# Swapping side chains on a nanobody against a Laceyella spore coat protein

The target is a spore coat protein from Laceyella: MEQLTQEELLKLEELLELEALSIKKTQAAINEGNETEWEPLLTEALTMHKQHLQQLIDQLRNHSGQARMQH

The starting nanobody, numbered sequentially along its chain: EVQLQASGGGLVQPGGSLRLSCAASGIAVSRILGSWYRQAPGKQREVVATITPAGVALYQDSVEGRFTISRDMAKNTVYLQMNSLKPEDTAVYFCNARDLRGRLLSYWGQGTQVTVSS

The predicted pose of the binder on its target:
């Protein structure tokens, strides 16, 4: 399989933004919230979204190869 | 032409605080994946904090709760607030911006030395 195509890179960018939005919404629900039975599920969801976001970021970091120093 | 200018390093006692700044030109900080990396002598460079275009921050476990990455859109600057500093935080710190507009180009600022010692 070749390196990521332009279409695949756009999908990664879109997924990254969607995961970031999910994190913000989940965190807001936890913060406002509440003495409900939902809090353990929301905490689990938050953890999973952060893990997925980190995986997407790692893919982006690995795609272009090495970071370059400017000096 | 994208340029990043990092500053704010220095010498500080354990428990102290510093704020690093990464002023960007040629690209808006609202549109980048912004990161701070550090490299201590004899160690591999590691990412310590990342902020997404949406403003979500992620941290290395060893700094979570002590470091905060943020942005100021008006100054087009990414910050790293470092609190409760420890000797093991001693390193050269580098800011990085990754352009997410489908090209994933990465840009680096110059390093700024942070030294935590009594």
């Amino acid at each position: 399989m070749e390196q990521l195509t332009q279409e695949e890179l756009l999908k990664l960018e879109e997924l990254l933004e969607l995961e970031a939005l999910s994190i913000k919404k989940t965190q807001a629900a936890i913060n406002e919230g509440n003495e409900t039975e939902w809090e353990p599920l929301l905490t689990e969801a938050l953890t999973m979204h952060k893990q997925h976001l980190q995986q997407l970021i790692d893919q982006l970091r690995n795609h272009s190869g090495q970071a370059r120093m400017q000096h | 032409e994208v340029q990043l200018q990092a500053s704010g390093g220095g010498l500080v006692q354990p428990g102290g605080s510093l704020r690093l700044s990464c002023a960007a030109s040629g690209i808006a900080v609202s549109r980048i994946l912004g990161s701070w990396y550090r490299q201590a002598p004899g160690k591999q460079r590691e990412v310590v904090a990342t902020i997404t275009p949406a403003g979500v921050a992620l941290y290395q476990d060893s700094v979570e709760g002590r470091f905060t990455i943020s942005r100021d859109m008006a100054k087009n600057t990414v910050y790293l607030q470092m609190n409760s500093l420890k000797p093991e935080d001693t390193a050269v710190y580098f800011c990085n911006a990754r352009d997410l507009r489908g090209r994933l180009l990465s840009y680096w600022g110059q390093g700024t030395q942070v030294t935590v010692s009594s």

Every structure and binding effect described here is a computational prediction, not a measurement.

## Y to F at position 107

How does predicted binding shift, if at all, with Y to F at position 107? It hardly shifts, so the starting design remains the parent. This CDR3 tyrosine only grazes the target's Q70, and phenylalanine finds no lasting contact. The hydroxyl appears dispensable.

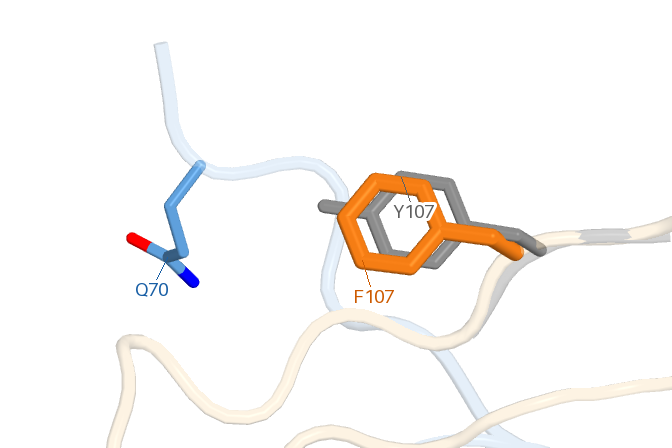
Y to F at position 107 near Q70, with the old side chain gray, the new one orange and target residues blue. Here and below, any dashes link polar atoms that lie close in one sampled model; the description keeps to bonds found in a majority of the models.

## T to Q at position 50

Is predicted binding gained or reduced with T to Q at position 50? Greatly reduced, and the swap is dropped. In CDR2, T50 hydrogen-bonds to the target's R61. Glutamine can also form hydrogen bonds but may be too long here, though this design has no reliable pose to check.

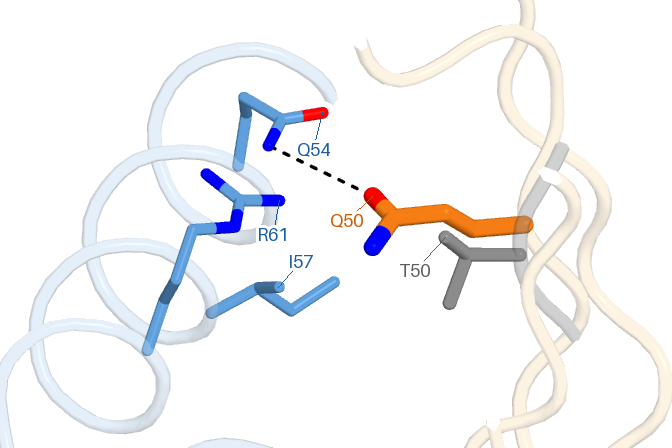
T to Q at position 50, with the target's Q54, I57 and R61.

## V to I at position 56, G to M at 102, L to I at 104

Do these swaps strengthen the modelled hold on the target? No, it weakens, and the parent stays. V56 in CDR2 rests against the target's A20, I23, K24 and L53. In CDR3, G102 brushes the target's E13, while L104 meets its L9 and L60. The new design cannot be placed with confidence, and no single swap can be blamed.

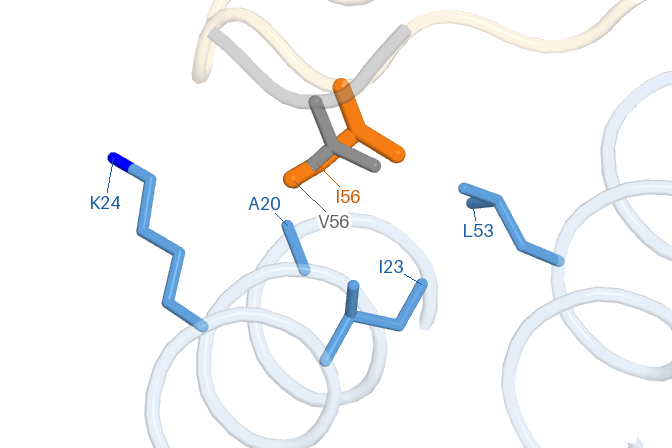
V to I at position 56, with the target's A20, I23, K24 and L53.

## L to F at position 58

Which way does predicted binding move with L to F at position 58? Sharply downward, so leucine stays. This CDR2 residue lies against the target's K50, L53 and Q54. A rigid ring may be too bulky there, although the resulting pose is too uncertain to show it.

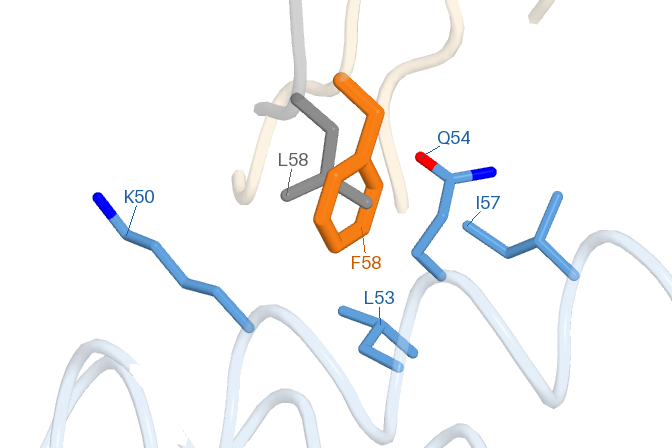
L to F at position 58, with the target's K50, L53, Q54 and I57.

## Y to S at position 107

Is computed binding gained or reduced with Y to S at position 107? Much reduced, with no dependable pose, and the swap is discarded. Losing a faint touch on the target's Q70 does not explain this. Since phenylalanine is tolerated, the ring may support the binder's own loop.

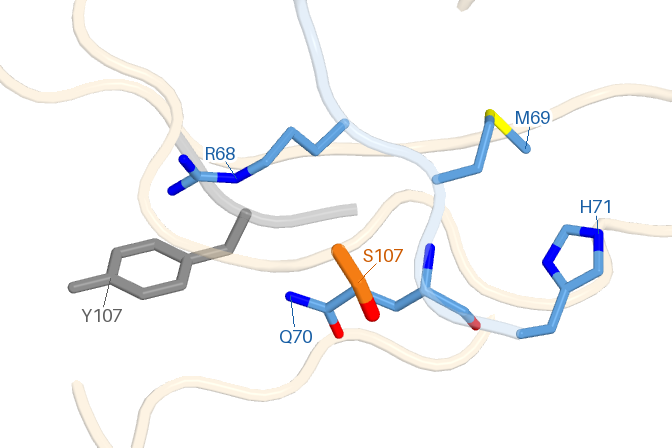
Y to S at position 107, laid onto the parent's pose beside the target's R68, M69, Q70 and H71.

## R to I at position 101

Does R to I at position 101 strengthen predicted binding? No, it weakens it, and arginine stays. R101 in CDR3 only skims the target's E13, and the isoleucine design has no trustworthy pose. Perhaps a positive charge helps near this acidic helix even without close contact.

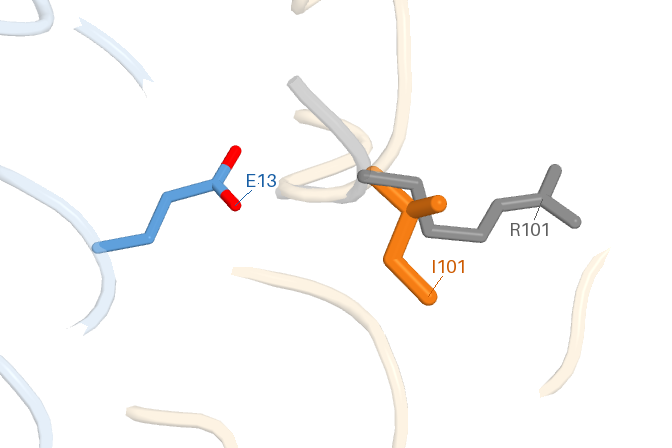
R to I at position 101, with the target's E13.

## L to V at position 33

How does modelled binding shift with L to V at position 33? Steeply downward, so the parent is unchanged. L33 in CDR1 leans on the target's I57. Valine is also hydrophobic but may fall short of that partner, an inference the uncertain pose cannot confirm.

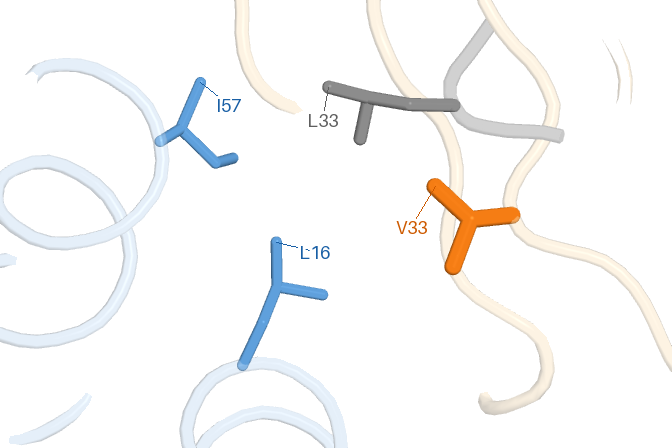
L to V at position 33, with the target's L16 and I57.

## A to L at position 54

Is predicted binding gained or reduced with A to L at position 54? Gained, and this design becomes the parent. Alanine in CDR2 offers a backbone hydrogen bond to the target's K24. Leucine keeps it and also reaches the target's A20 and L21, probably burying hydrophobic helix surface that alanine leaves open.

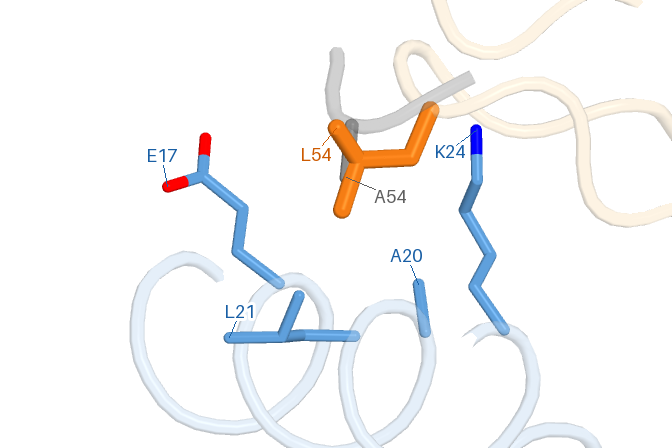
A to L at position 54, with the target's E17, A20, L21 and K24.

## L to F at position 104

Does L to F at position 104 strengthen the computed hold? Yes, and the swap is carried forward. In the parent, this CDR3 leucine touches the target's L9 and H63. Phenylalanine spreads across its L9, L10 and E13, and the binder's G102 gains a backbone hydrogen bond to the target's Q6. The broader ring seems to cover this helix better.

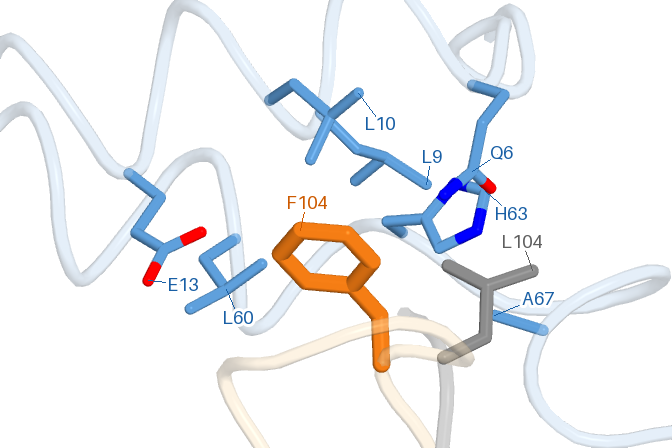
L to F at position 104, with target residues including Q6, L9, L10, E13 and H63.

## S to F at position 35, L to I at 100, S to T at 106

Where does predicted binding go with these swaps? Downward, and none is kept. At position 35 in CDR1, a hydrogen bond to the target's R61 gives way to packing on its I57 and R61. In CDR3, I100 loosens the contact with the target's E13, while T106 goes from grazing its R68 to a backbone bond with it and packing on its A67.

The binder's R101 gains a salt bridge to the target's E17, but T50 and G102 lose their hydrogen bonds. The lost bonds to R61 may outweigh the gains, though no swap is isolated.

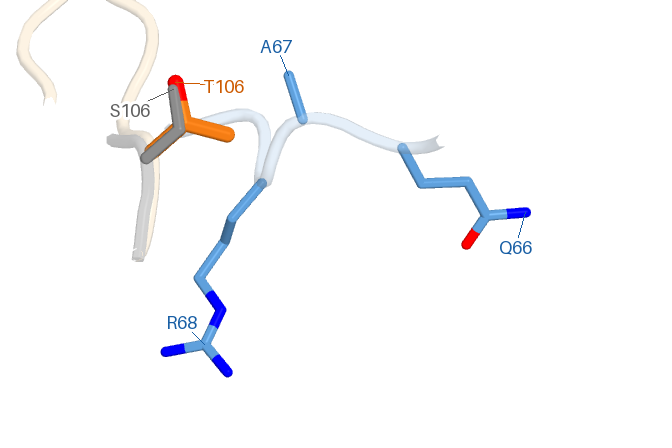
S to T at position 106, with the target's Q66, A67 and R68.

## L to Q at position 33, L to F at 58, R to L at 103

Is modelled binding gained or reduced here? Heavily reduced, with no credible pose, so the parent stands. Polar glutamine replaces the leucine on the target's I57, and position 58 takes the ring that already lowered predicted binding alone. R103 in CDR3 only brushes the target's A67, and its share of the loss is unknown.

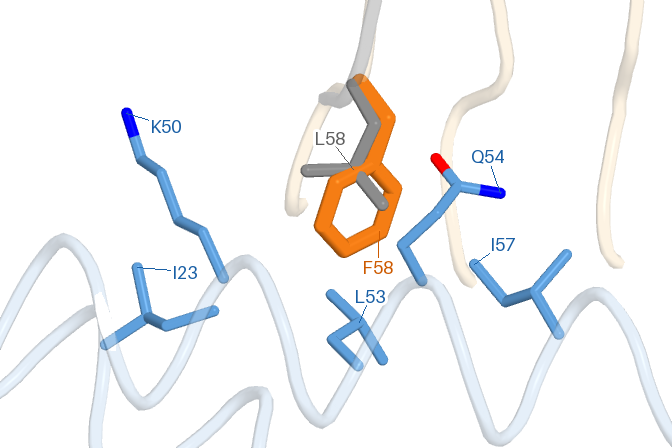
L to F at position 58, laid onto the parent's pose beside the target's I23, K50, L53, Q54 and I57.

## T to V at position 52

Does T to V at position 52 strengthen predicted binding? Yes, giving a new parent. Both side chains sit in CDR2 against the target's L16 and L53, and the binder's T50 now also packs on the target's I57. Valine keeps threonine's shape but trades the hydroxyl for a methyl, which likely suits those leucine neighbours.

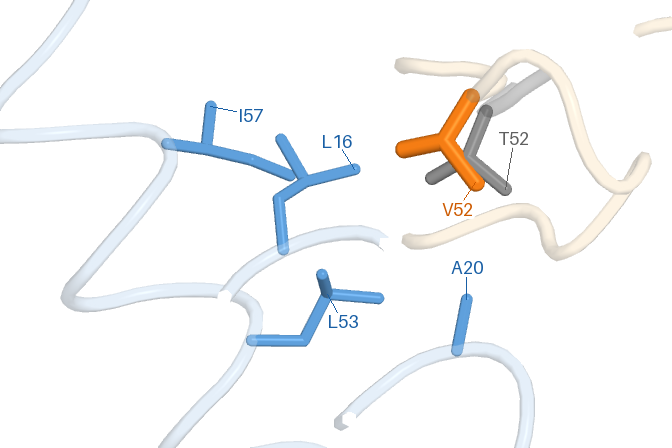
T to V at position 52, with the target's L16, A20, L53 and I57.

## S to I at position 35, V to L at 56, L to Y at 105

How does computed binding respond to these swaps? It falls a long way, and all are dropped. I35 packs on the target's R61 but cannot hydrogen-bond through its side chain. L56 keeps the target's A20 and I23 but lets go of its K24 and L53. In CDR3, Y105 loses a faint contact with the target's Q66.

The binder's L33 and L54 pick up some packing, yet the hydrogen bonds from T50 to the target's R61 and from L54 to its K24 vanish. Again, extra packing seems a poor trade for polar anchors.

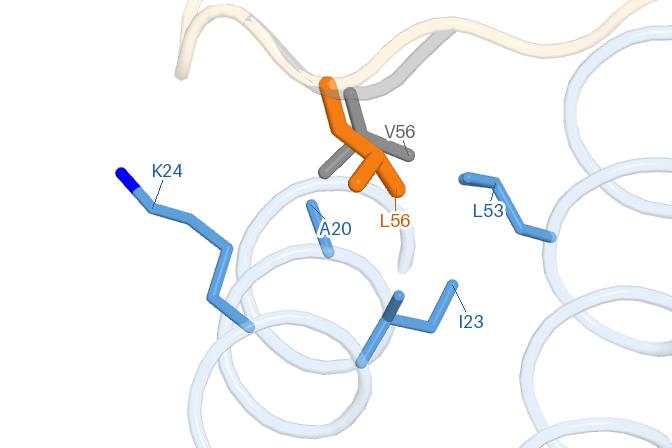
V to L at position 56, with the target's A20, I23, K24 and L53.

## L to W at position 54, F to Y at 104, S to Y at 106

Is predicted binding gained or reduced with these aromatic swaps? Greatly reduced, so the parent stays. W54 keeps the backbone bond to the target's K24 but exchanges its L21 for L16. Y104 holds only the target's L9, giving up L10, E13 and L60. Y106 just reaches the target's G65, where serine has no stable contact. The pose shifts and the binder's V52 leaves both its leucine partners, suggesting that the combined bulk displaces the binder.

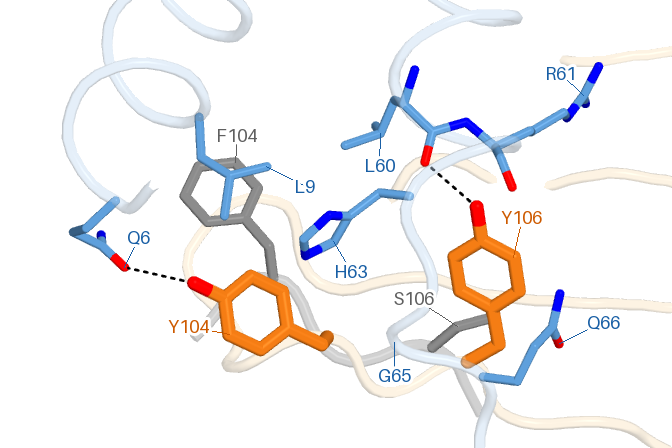
F to Y at position 104 and S to Y at 106, with target residues including L9, L60, H63 and G65.

## L to V at position 58, R to L at 98, D to V at 99

Do these swaps strengthen the modelled hold? Yes, and all are carried forward. V58 eases away from the target helix, only grazing its L53, Q54 and I57. In CDR3, L98 gives up arginine's hydrogen bond to the backbone of the target's L60 but packs on that residue and S64. Position 99 has no steady contact before or after.

The binder's V52, L100 and R101 gain packing on the target's I57, L60 and L10 respectively, while G102 loses its bond to Q6 and F104 leaves E13. Closer hydrophobic seating may explain the gain, but the credit belongs to the set.

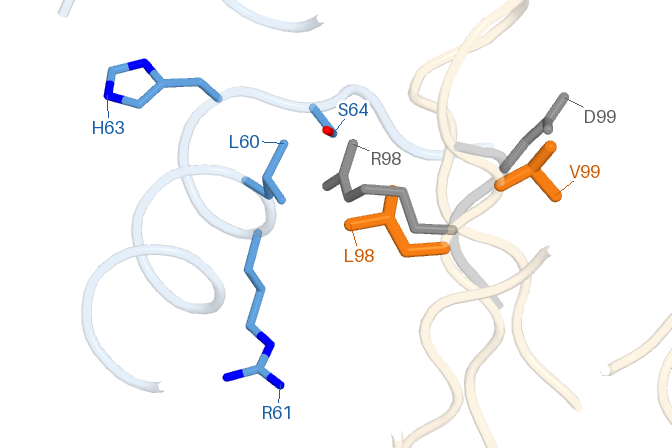
R to L at position 98 and D to V at 99, with the target's L60, R61, H63 and S64.

## V to Y at position 56, L to K at 98, Y to W at 107

Which way does predicted binding shift with these swaps? Far downward, and the parent is retained. Tyrosine may crowd valine's place among the target's A20, I23, K24 and L53. Lysine returns a charge beside its L60, and tryptophan enlarges a ring now resting on its A67. With no convincing pose, these effects cannot be separated.

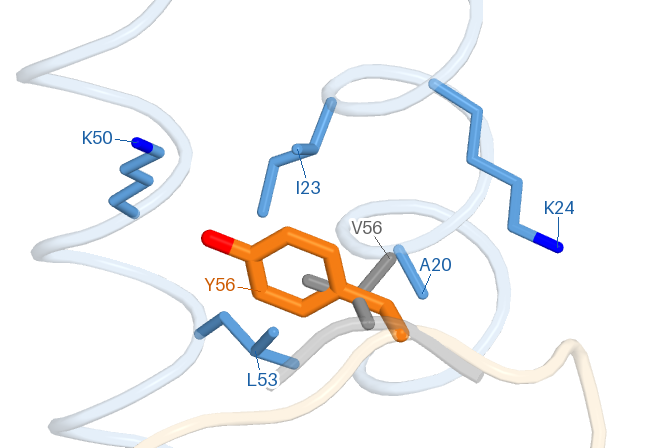
V to Y at position 56, with the target's A20, I23, K24, K50 and L53.

## What this target wants

The best design, with a confident modelled interface and far better predicted binding than the start, is: EVQLQASGGGLVQPGGSLRLSCAASGIAVSRILGSWYRQAPGKQREVVATIVPLGVAVYQDSVEGRFTISRDMAKNTVYLQMNSLKPEDTAVYFCNALVLRGRFLSYWGQGTQVTVSS

It carries V52, L54, V58, L98, V99 and F104.

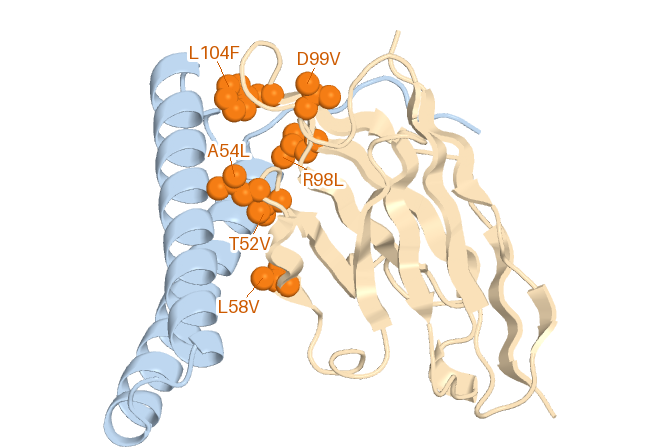
The final complex, with the target pale blue, the binder pale orange and the changed side chains as orange spheres.

The predictions favor fitted hydrophobic side chains along the target's helices. The binder's L33 and V52 cover I57, with V52 also on L16 and L53. Its L54 and V56 flank A20, its L98 and L100 meet L60, and its F104 spans L9, L10 and L60.

They also favor keeping the polar anchors. The binder's S35, Y37 and T50 hydrogen-bond to the target's R61, and its R101 forms salt bridges with E13 and E17. Backbone bonds tie the binder's L54 to the target's K24, and its F104 and S106 to the loop around G65.

As single swaps, the predictions disfavor shortening the binder's L33, lengthening T50, putting a ring at 58, removing the charge at 101 and removing the ring at 107. Larger residues at 35 and 56 also appear unwelcome, though they are tested only alongside other swaps.